# Nanobody design against an RpiR-type helix-turn-helix domain

A phenylalanine on a target helix, with several nanobody side chains gathered around it, was the landmark of this site. The target was an HTH rpiR-type domain-containing protein from Hyphomicrobiales, possibly just one domain of it.

Target sequence: MKASEATRRPCDVTELRGMVASRTLRLPKQLEQVARKALARPDLVAFGSARSVATACSVSPTTVTRLATVLGFESFRDLKAFFQQHLRSVRHS

Starting nanobody: QVQLQESGGGLVQAGGSLRLSCAASGTLDSDSVGGWYRQAPGKEREFVATINGDGQTLYADSVKGRFTISRDNAKNTVYLQMNSLKPEDTAVYYCAVLQRDPYSPPSYTAYWGQGTQVTVSS

A model of the two together, with the target as the first chain:
């Protein structure tokens, strides 16, 4: 029996970076392009749409929504909220 | 590195308006994110609004439709126009600028202002 279709999604953007950097998350080339762009520019995802992110990454909007699913989110909207939380949770030191 | 100075706070009656300004001590990069946060007495600091270098914005649900964040890159200044103010908006408002560290994305270095008091009386 297969494990859950949804892989455990990262709890925050820092964990996602670690998963990509360690190659724990094996992404097809185009999905990796989107993930790396999102990590380099979290604001592009937090403020954007599947279409605007796709344009920034030179991929299709479907590729952007597939990344959300592969990462364990229900939708691009959920992935976007994940990146929005990253920006919202910046705290005083 | 970046120093921020807020201004524009004060006492206003409910239904009134205030405009906060946040001047930065240097050029705000196009990939920097400007923001406003607030902290009421006895509560945790909460997100109000952010704006990136392209002018895209994000607002807390409690302020949507009443507050407008804007950014003047030529003046290195971020603004918060607050309309239809309510007593619940009473708080110290803090400006923030988030700059990306190109060697450790997705991390941001956050710079904060000293805060400006906004008091809304009924």
């Amino acid at each position: 029996m297969k494990a859950s279709e949804a892989t455990r999604r990262p709890c925050d953007v820092t964990e996602l970076r670690g998963m990509v950097a360690s190659r724990t998350l094996r992404l097809p080339k185009q999905l990796e392009q989107v993930a790396r762009k999102a990590l380099a520019r979290p604001d592009l995802v937090a403020f954007g749409s599947a279409r605007s992110v796709a344009t920034a990454c030179s991929v299709s909007p479907t590729t952007v929504t597939r990344l959300a699913t592969v990462l364990g989110f229900e939708s691009f909207r959920d992935l976007k909220a994940f990146f929005q939380q990253h920006l919202r949770s910046v705290r005083h030191s | 590195q970046v120093q921020l100075q807020e201004s524009g706070g004060g006492l206003v009656q409910a239904g009134g308006s205030l405009r906060l300004s946040c001047a930065a001590s240097g050029t705000l990069d196009s990939d920097s994110v400007g923001g406003w946060y607030r902290q009421a007495p006895g509560k945790e600091r909460e997100f109000v609004a952010t704006i990136n270098g392209d002018g895209q914005t994000l607002y807390a649900d409690s302020v949507k439709g009443r507050f407008t964040i804007s950014r003047d890159n030529a003046k290195n200044t971020v603004y918060l126009q607050m309309n239809s103010l309510k007593p619940e908006d009473t708080a110290v408002y803090y400006c923030a600028v988030l700059q990306r560290d190109p060697y450790s994305p997705p991390s941001y270095t956050a710079y904060w202002g000293q805060g400006t008091q906004v008091t809304v009386s009924s």

Every structure and binding outcome here was predicted by computer, and none was measured. Numbering runs sequentially along each chain, without an antibody scheme.

That phenylalanine, target F47, met binder V33, T50, N52, Q56 and L58. The nanobody's CDR3 loop reached toward target R17, L39 and P42, while its framework lay against the stretch from target L87 to H92. Each variant was compared with the baseline, meaning the best design up to that point.

1. The first variant combined Q56→F in CDR2 with P106→Y in CDR3 and was expected to be a far weaker binder. Binder Q56 had rested on target F47 and hydrogen-bonded to its backbone. P106 had lain against target V13, R17 and L39, with a backbone hydrogen bond to H86. The aromatic rings may have been too bulky, but no reliable pose emerged to show it.

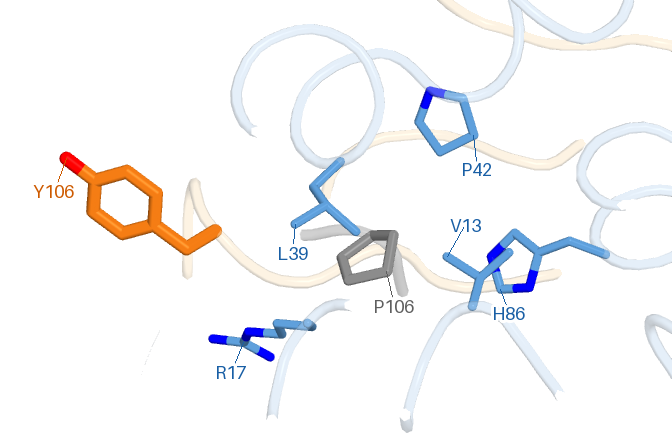
P106→Y on the earlier pose, with the old side chain gray, the new one orange, and target V13, R17, L39, P42 and H86 blue. These views use one predicted model apiece and draw its polar contacts as dashes; the text follows the consensus of the predictions, so the two can differ.

2. With Q56→I and Y103→Q, the modelled interaction became much weaker. Isoleucine could not supply glutamine's side-chain hydrogen bond to target F47, while Y103 in CDR3 had no lasting contact to lose. The nanobody could not be placed with confidence, so the cause stayed open.

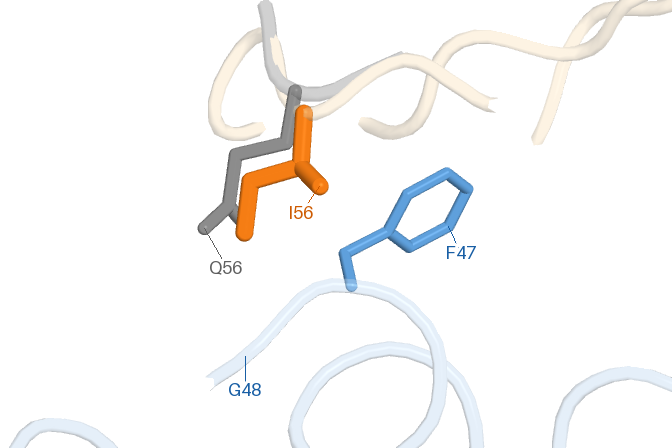
Q56→I on the earlier pose, beside target F47 and G48.

3. L58→R in CDR2 and S104→G in CDR3 were together predicted to destabilize the complex. Leucine had sat against target F47 and Q84, whereas arginine only grazed H86 and L87 in a different pose. Glycine lost serine's faint touch on target R17. A charged side chain may have been a poor match for the phenylalanine ring.

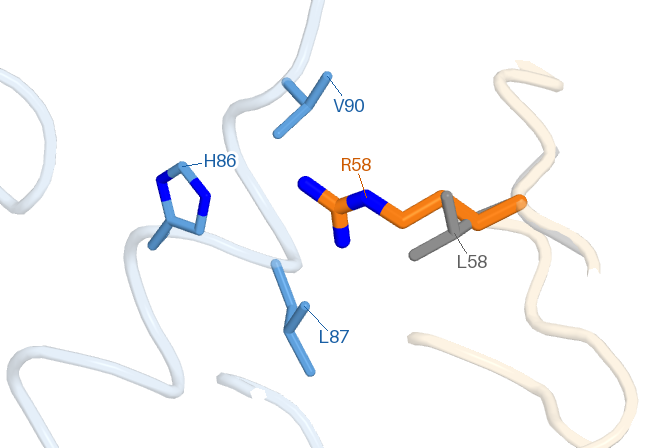
L58→R in the new pose, near target H86, L87 and V90.

4. Pairing Q56→K with Y108→D was expected to hurt. Y108 in CDR3 had leaned on target P42, H86 and L87, a surface that plausibly suited a ring better than a small carboxylate. Neither new residue held a steady contact. As the pose shifted, binder L98 left target V90 and binder V33 met target L87.

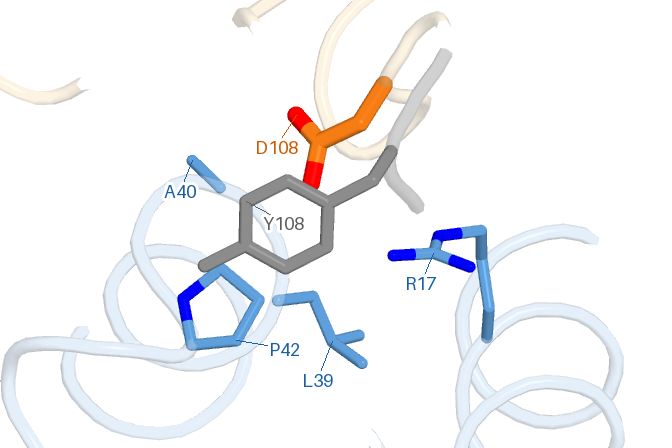
Y108→D in the new pose, with target R17, L39, A40 and P42.

5. The variant with Q56→G and A110→P was expected to be a stronger binder, and it became the baseline. At position 110 in CDR3, proline settled against target V90, which alanine had only brushed. Glycine gave up the hydrogen bond to target F47 and most of that contact, and binder Y37 lost its bond to the target L87 backbone. Better nonpolar packing or a stiffer loop may have outweighed these losses, though neither substitution was tested alone.

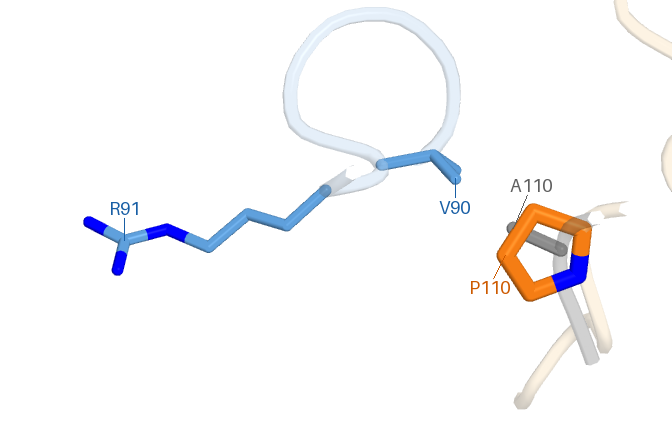
A110→P beside target V90 and R91.

6. L58→F and L98→F made the modelled interaction far weaker. Binder L58 had been in contact with target F47 and Q84, and L98 in CDR3 with target V90. Both positions stayed hydrophobic, which suggested a problem of size or shape, but there was no trustworthy pose to inspect.

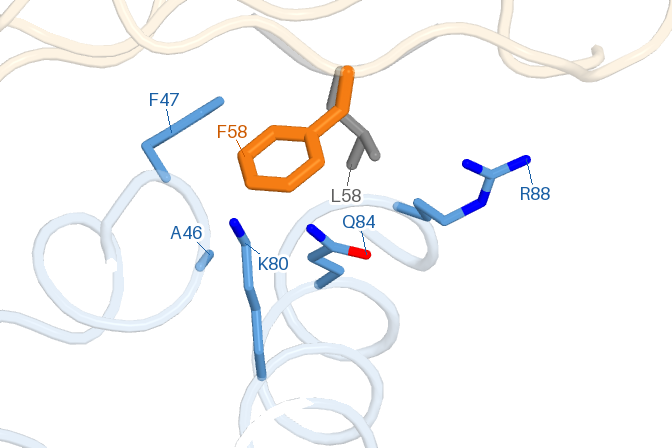
L58→F on the earlier pose, among target A46, F47, K80, Q84 and R88.

7. After L58→Y and R100→H, predicted binding was about the same, and the baseline stayed. In a different pose, tyrosine left target F47 and Q84 and hydrogen-bonded to the A40 backbone. R100 in CDR3 had bonded to that backbone while lying against the like-charged target R41, whereas histidine made no steady contact. Relief of repulsion may have offset the lost packing.

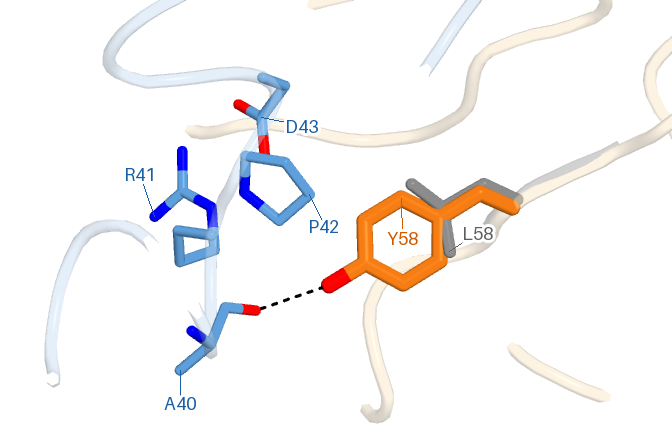
L58→Y in the new pose, with target A40, R41, P42 and D43.

8. G56→M with P110→L was predicted to destabilize the complex greatly. Glycine had scarcely reached target F47, and proline had fitted against target V90. The longer replacements yielded no dependable pose, perhaps because the loops relied on the unusual backbone preferences of glycine or proline.

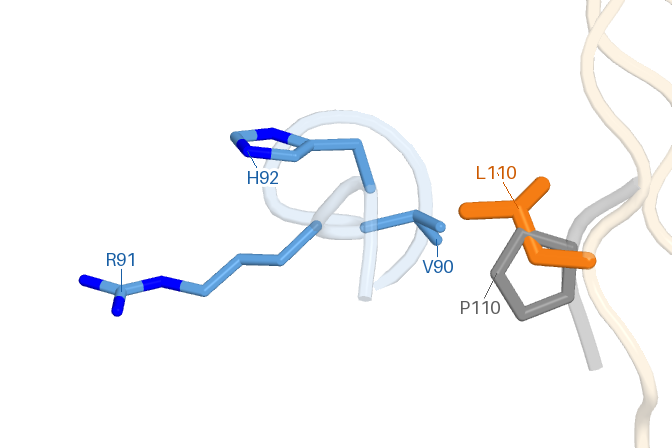
P110→L on the earlier pose, near target V90, R91 and H92.

9. Next came G56→L and Y108→N, which were expected to hurt badly. In the baseline, G56 skimmed target F47, while Y108 covered target P42 and L87 and hydrogen-bonded to the D43 backbone. The variant had no convincing placement. Added bulk at 56 and the missing ring at 108 were both possible causes.

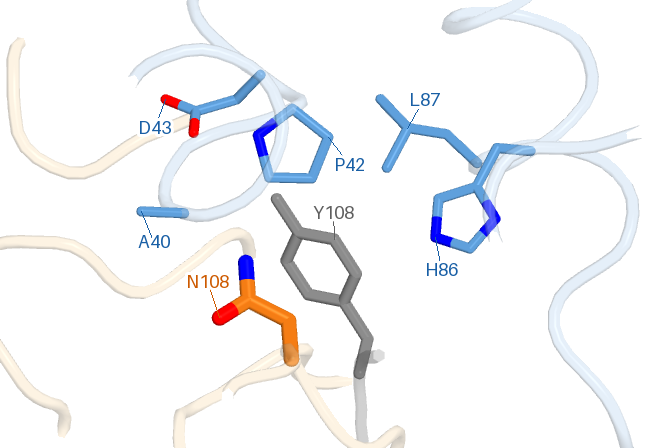
Y108→N with target A40, P42, D43, H86 and L87.

10. Two CDR3 substitutions, S104→R and S107→N, left the modelled interaction essentially unchanged and were not kept. S104's hydrogen bond to target R17 and S107's light touch on target H86 gave way to glancing contacts with R17. In possible compensation, binder Y37 regained its bond to target L87, and P106 gained packing against target L39 and P42.

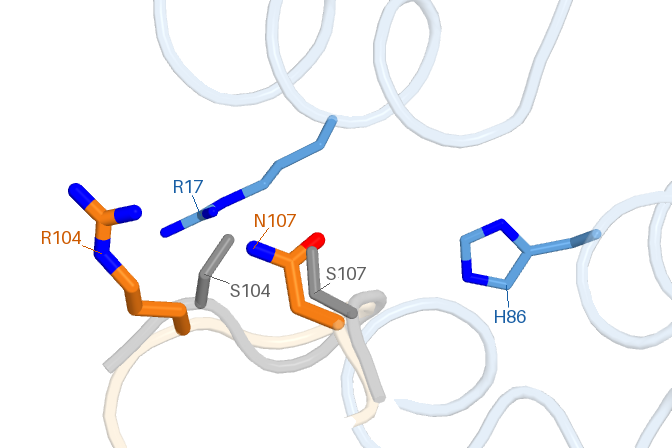
S104→R and S107→N near target R17 and H86.

11. P106→I and Y108→T were predicted to stabilize the complex, and both entered the baseline. Proline had touched target V13 and R17 and bonded to H86. Isoleucine nestled among target R17, V20, A21, R36 and L39, with its backbone hydrogen-bonded to R17. Its branched hydrocarbon plausibly suited these nonpolar side chains and arginine stems. Threonine kept only target P42 from tyrosine's partners. Elsewhere, binder Y37 engaged target L87 and V90, V33 moved from target F47 to D43, and S104 lost its bond to target R17.

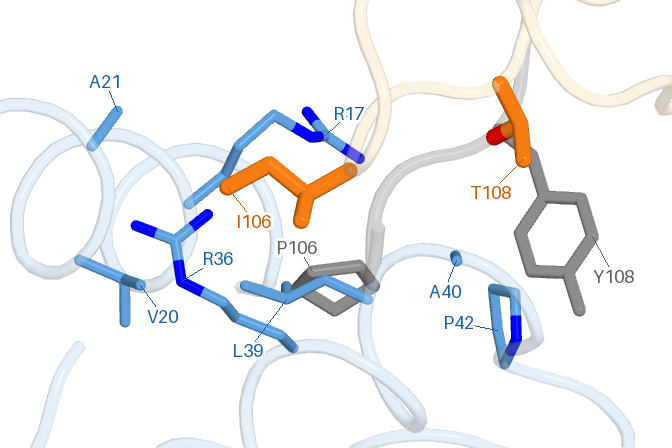
P106→I and Y108→T in the new pose, with target R17, V20, A21, R36, L39 and P42.

12. A variant carrying N52→S and T109→Y was expected to be a much weaker binder. N52 in CDR2 had hydrogen-bonded to target D43 and pressed against both D43 and F47. Serine held neither contact, probably because it was too short. Position 109 in CDR3 had no steady partner before or after, so suspicion fell mainly on the loss of asparagine.

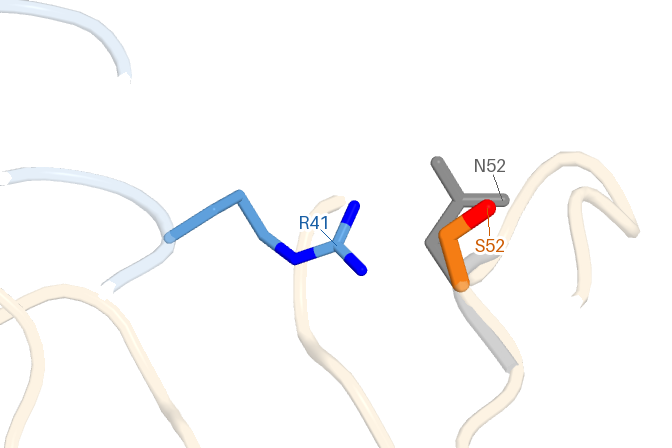
N52→S in the new pose, with target R41.

13. The modelled interaction weakened sharply with S107→A and T108→V. Serine had lightly touched target R17, and threonine had rested on target P42. Each substitution removed a hydroxyl that may have supported the loop's shape, but no reliable pose resulted, and the old contacts did not explain so large an effect.

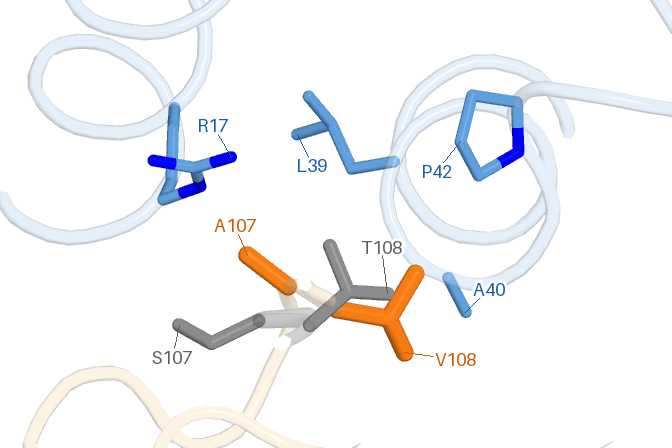
T108→V and S107→A near target R17, L39, A40 and P42.

14. D31→W in CDR1, together with T109→Y, was expected to help, and the pair was carried forward. Aspartate had packed against target R41 and formed a salt bridge with it. Tryptophan kept the packing without the charge, plausibly because a broad aromatic face suits arginine. Y109 still had no steady partner, while binder S107 gained contact with target R17. Tyrosine at 109 was thus tolerable here, strengthening the case against N52→S in variant 12.

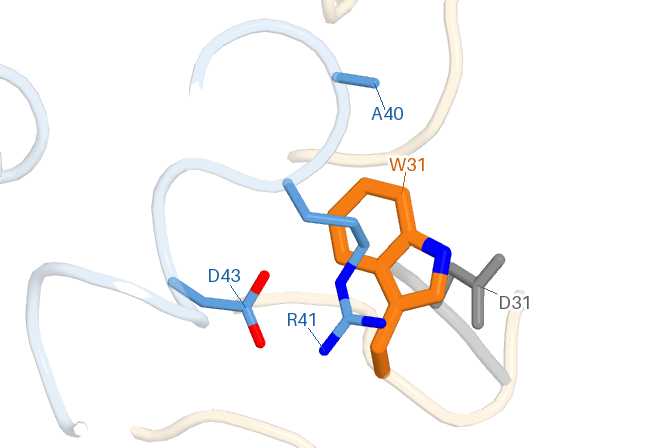
D31→W beside target A40, R41 and D43.

15. I106→Y and Y109→F gave a weaker modelled interaction. Of isoleucine's partners, tyrosine retained only target R36, and the backbone hydrogen bond to R17 disappeared. F109 merely brushed target S93. The ring at 106 seemed unable to fit where the branched side chain had.

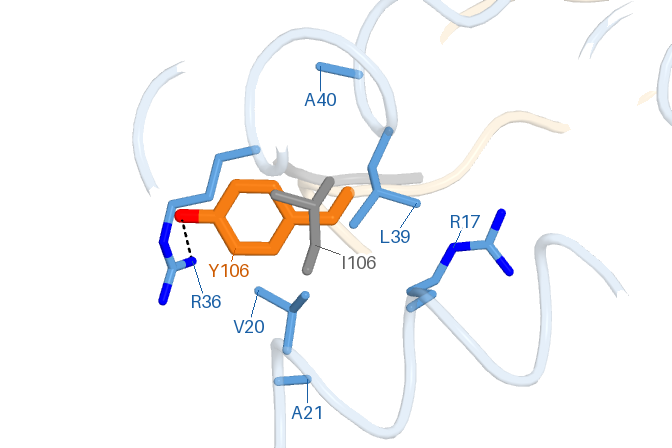
I106→Y among target R17, V20, A21, R36 and L39.

16. Combining L58→V with S107→Q was predicted to destabilize the complex severely. The nanobody adopted another pose, in which position 58 traded target F47 and Q84 for V90, and position 107 traded target R17 for R77. Valine may have lacked the reach to hold leucine's place.

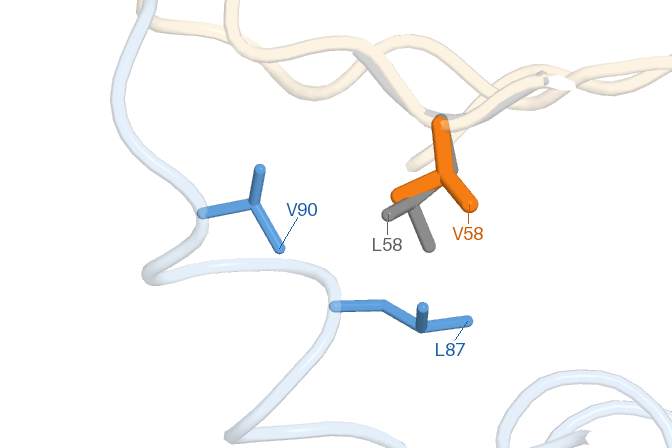
L58→V in the new pose, near target L87 and V90.

17. With I106→D and S107→Q, the nanobody was expected to be a weaker binder. Aspartate formed a salt bridge with target R36, and glutamine stayed against target R17 and added a hydrogen bond. Those polar gains apparently could not repay the loss of isoleucine's broad packing and backbone bond, even between two arginines.

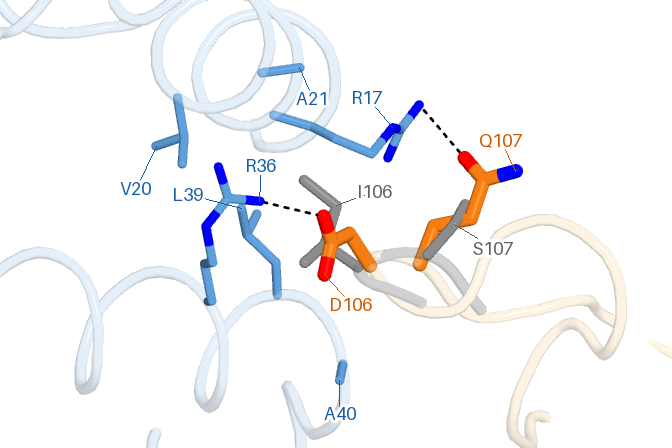
I106→D and S107→Q with target R17, V20, A21, R36 and L39.

18. L98→S plus S107→D was expected to hurt a great deal. L98 had by then only skimmed target P42 and L87, while S107 lay against target R17. No credible pose showed whether aspartate could pair with that arginine. Leucine may have helped support CDR3, but the contacts did not settle the matter.

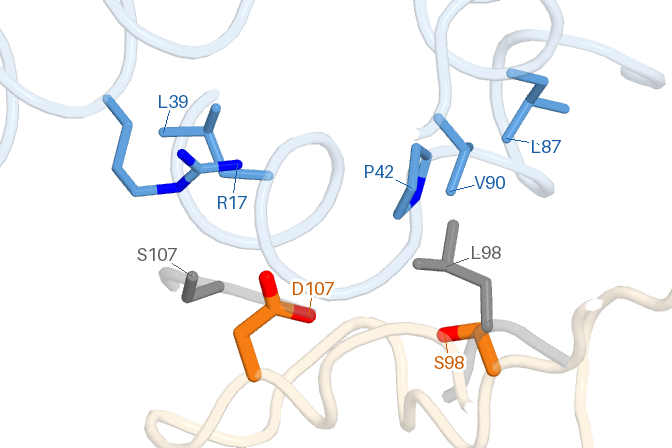
S107→D and L98→S on the earlier pose, with target R17, L39, P42, L87 and V90.

19. Under V33→N and P110→A, the modelled interaction grew far weaker. The pose changed, taking position 33 in CDR1 from target D43 to R41. Alanine lost proline's contact with target V90 and only grazed L87 and S89. This fitted a role for proline at 110, although the polar substitution at 33 could have contributed too.

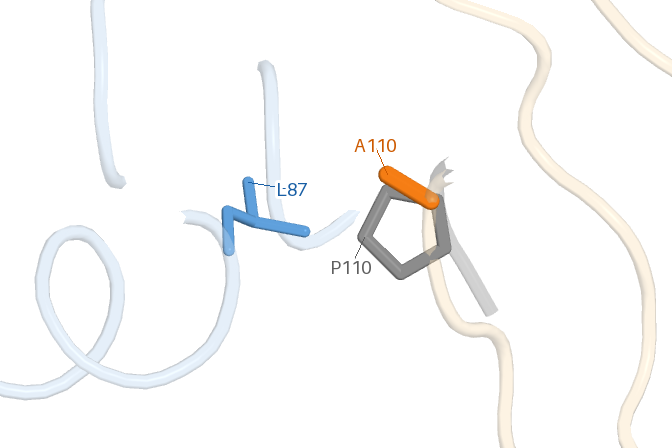
P110→A in the new pose, beside target L87.

The best design was variant 14, which carried D31→W, Q56→G, P106→I, Y108→T, T109→Y and A110→P. It was expected to be a far stronger binder than the starting nanobody, and its interface was modelled with confidence.

Final sequence: QVQLQESGGGLVQAGGSLRLSCAASGTLDSWSVGGWYRQAPGKEREFVATINGDGGTLYADSVKGRFTISRDNAKNTVYLQMNSLKPEDTAVYYCAVLQRDPYSPISTYPYWGQGTQVTVSS

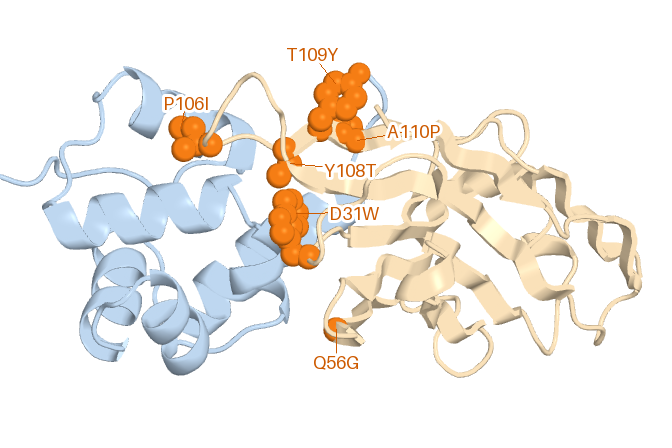
The whole final complex, with the target pale blue, the binder pale orange and the side chains that differ from the start as orange spheres.

The predictions favored close packing at several neighboring patches, though substitutions always came in pairs and individual preferences remained inferences. In CDR3, they favored a branched aliphatic residue at 106 for target R17, V20, A21, R36 and L39, small hydroxyl-bearing residues at 107 and 108 for target R17 and P42, and proline at 110 for target V90. In CDR1 and CDR2, they favored tryptophan at 31 against target R41, valine at 33 and asparagine at 52 against target D43, leucine at 58 against target F47 and Q84, and glycine at 56. The binder's own framework Y37, F47 and W112 held the stretch from target L87 to H92.

The predictions disfavored variants with tyrosine or aspartate at 106, a shorter side chain at 52, large replacements at 56, or the loss of proline at 110. At 58, only the tyrosine variant broke even, and it did so in another pose. Although the site was rich in arginine, no variant that added an aspartate improved predicted binding, and the favored design met those arginines with uncharged side chains packed against them.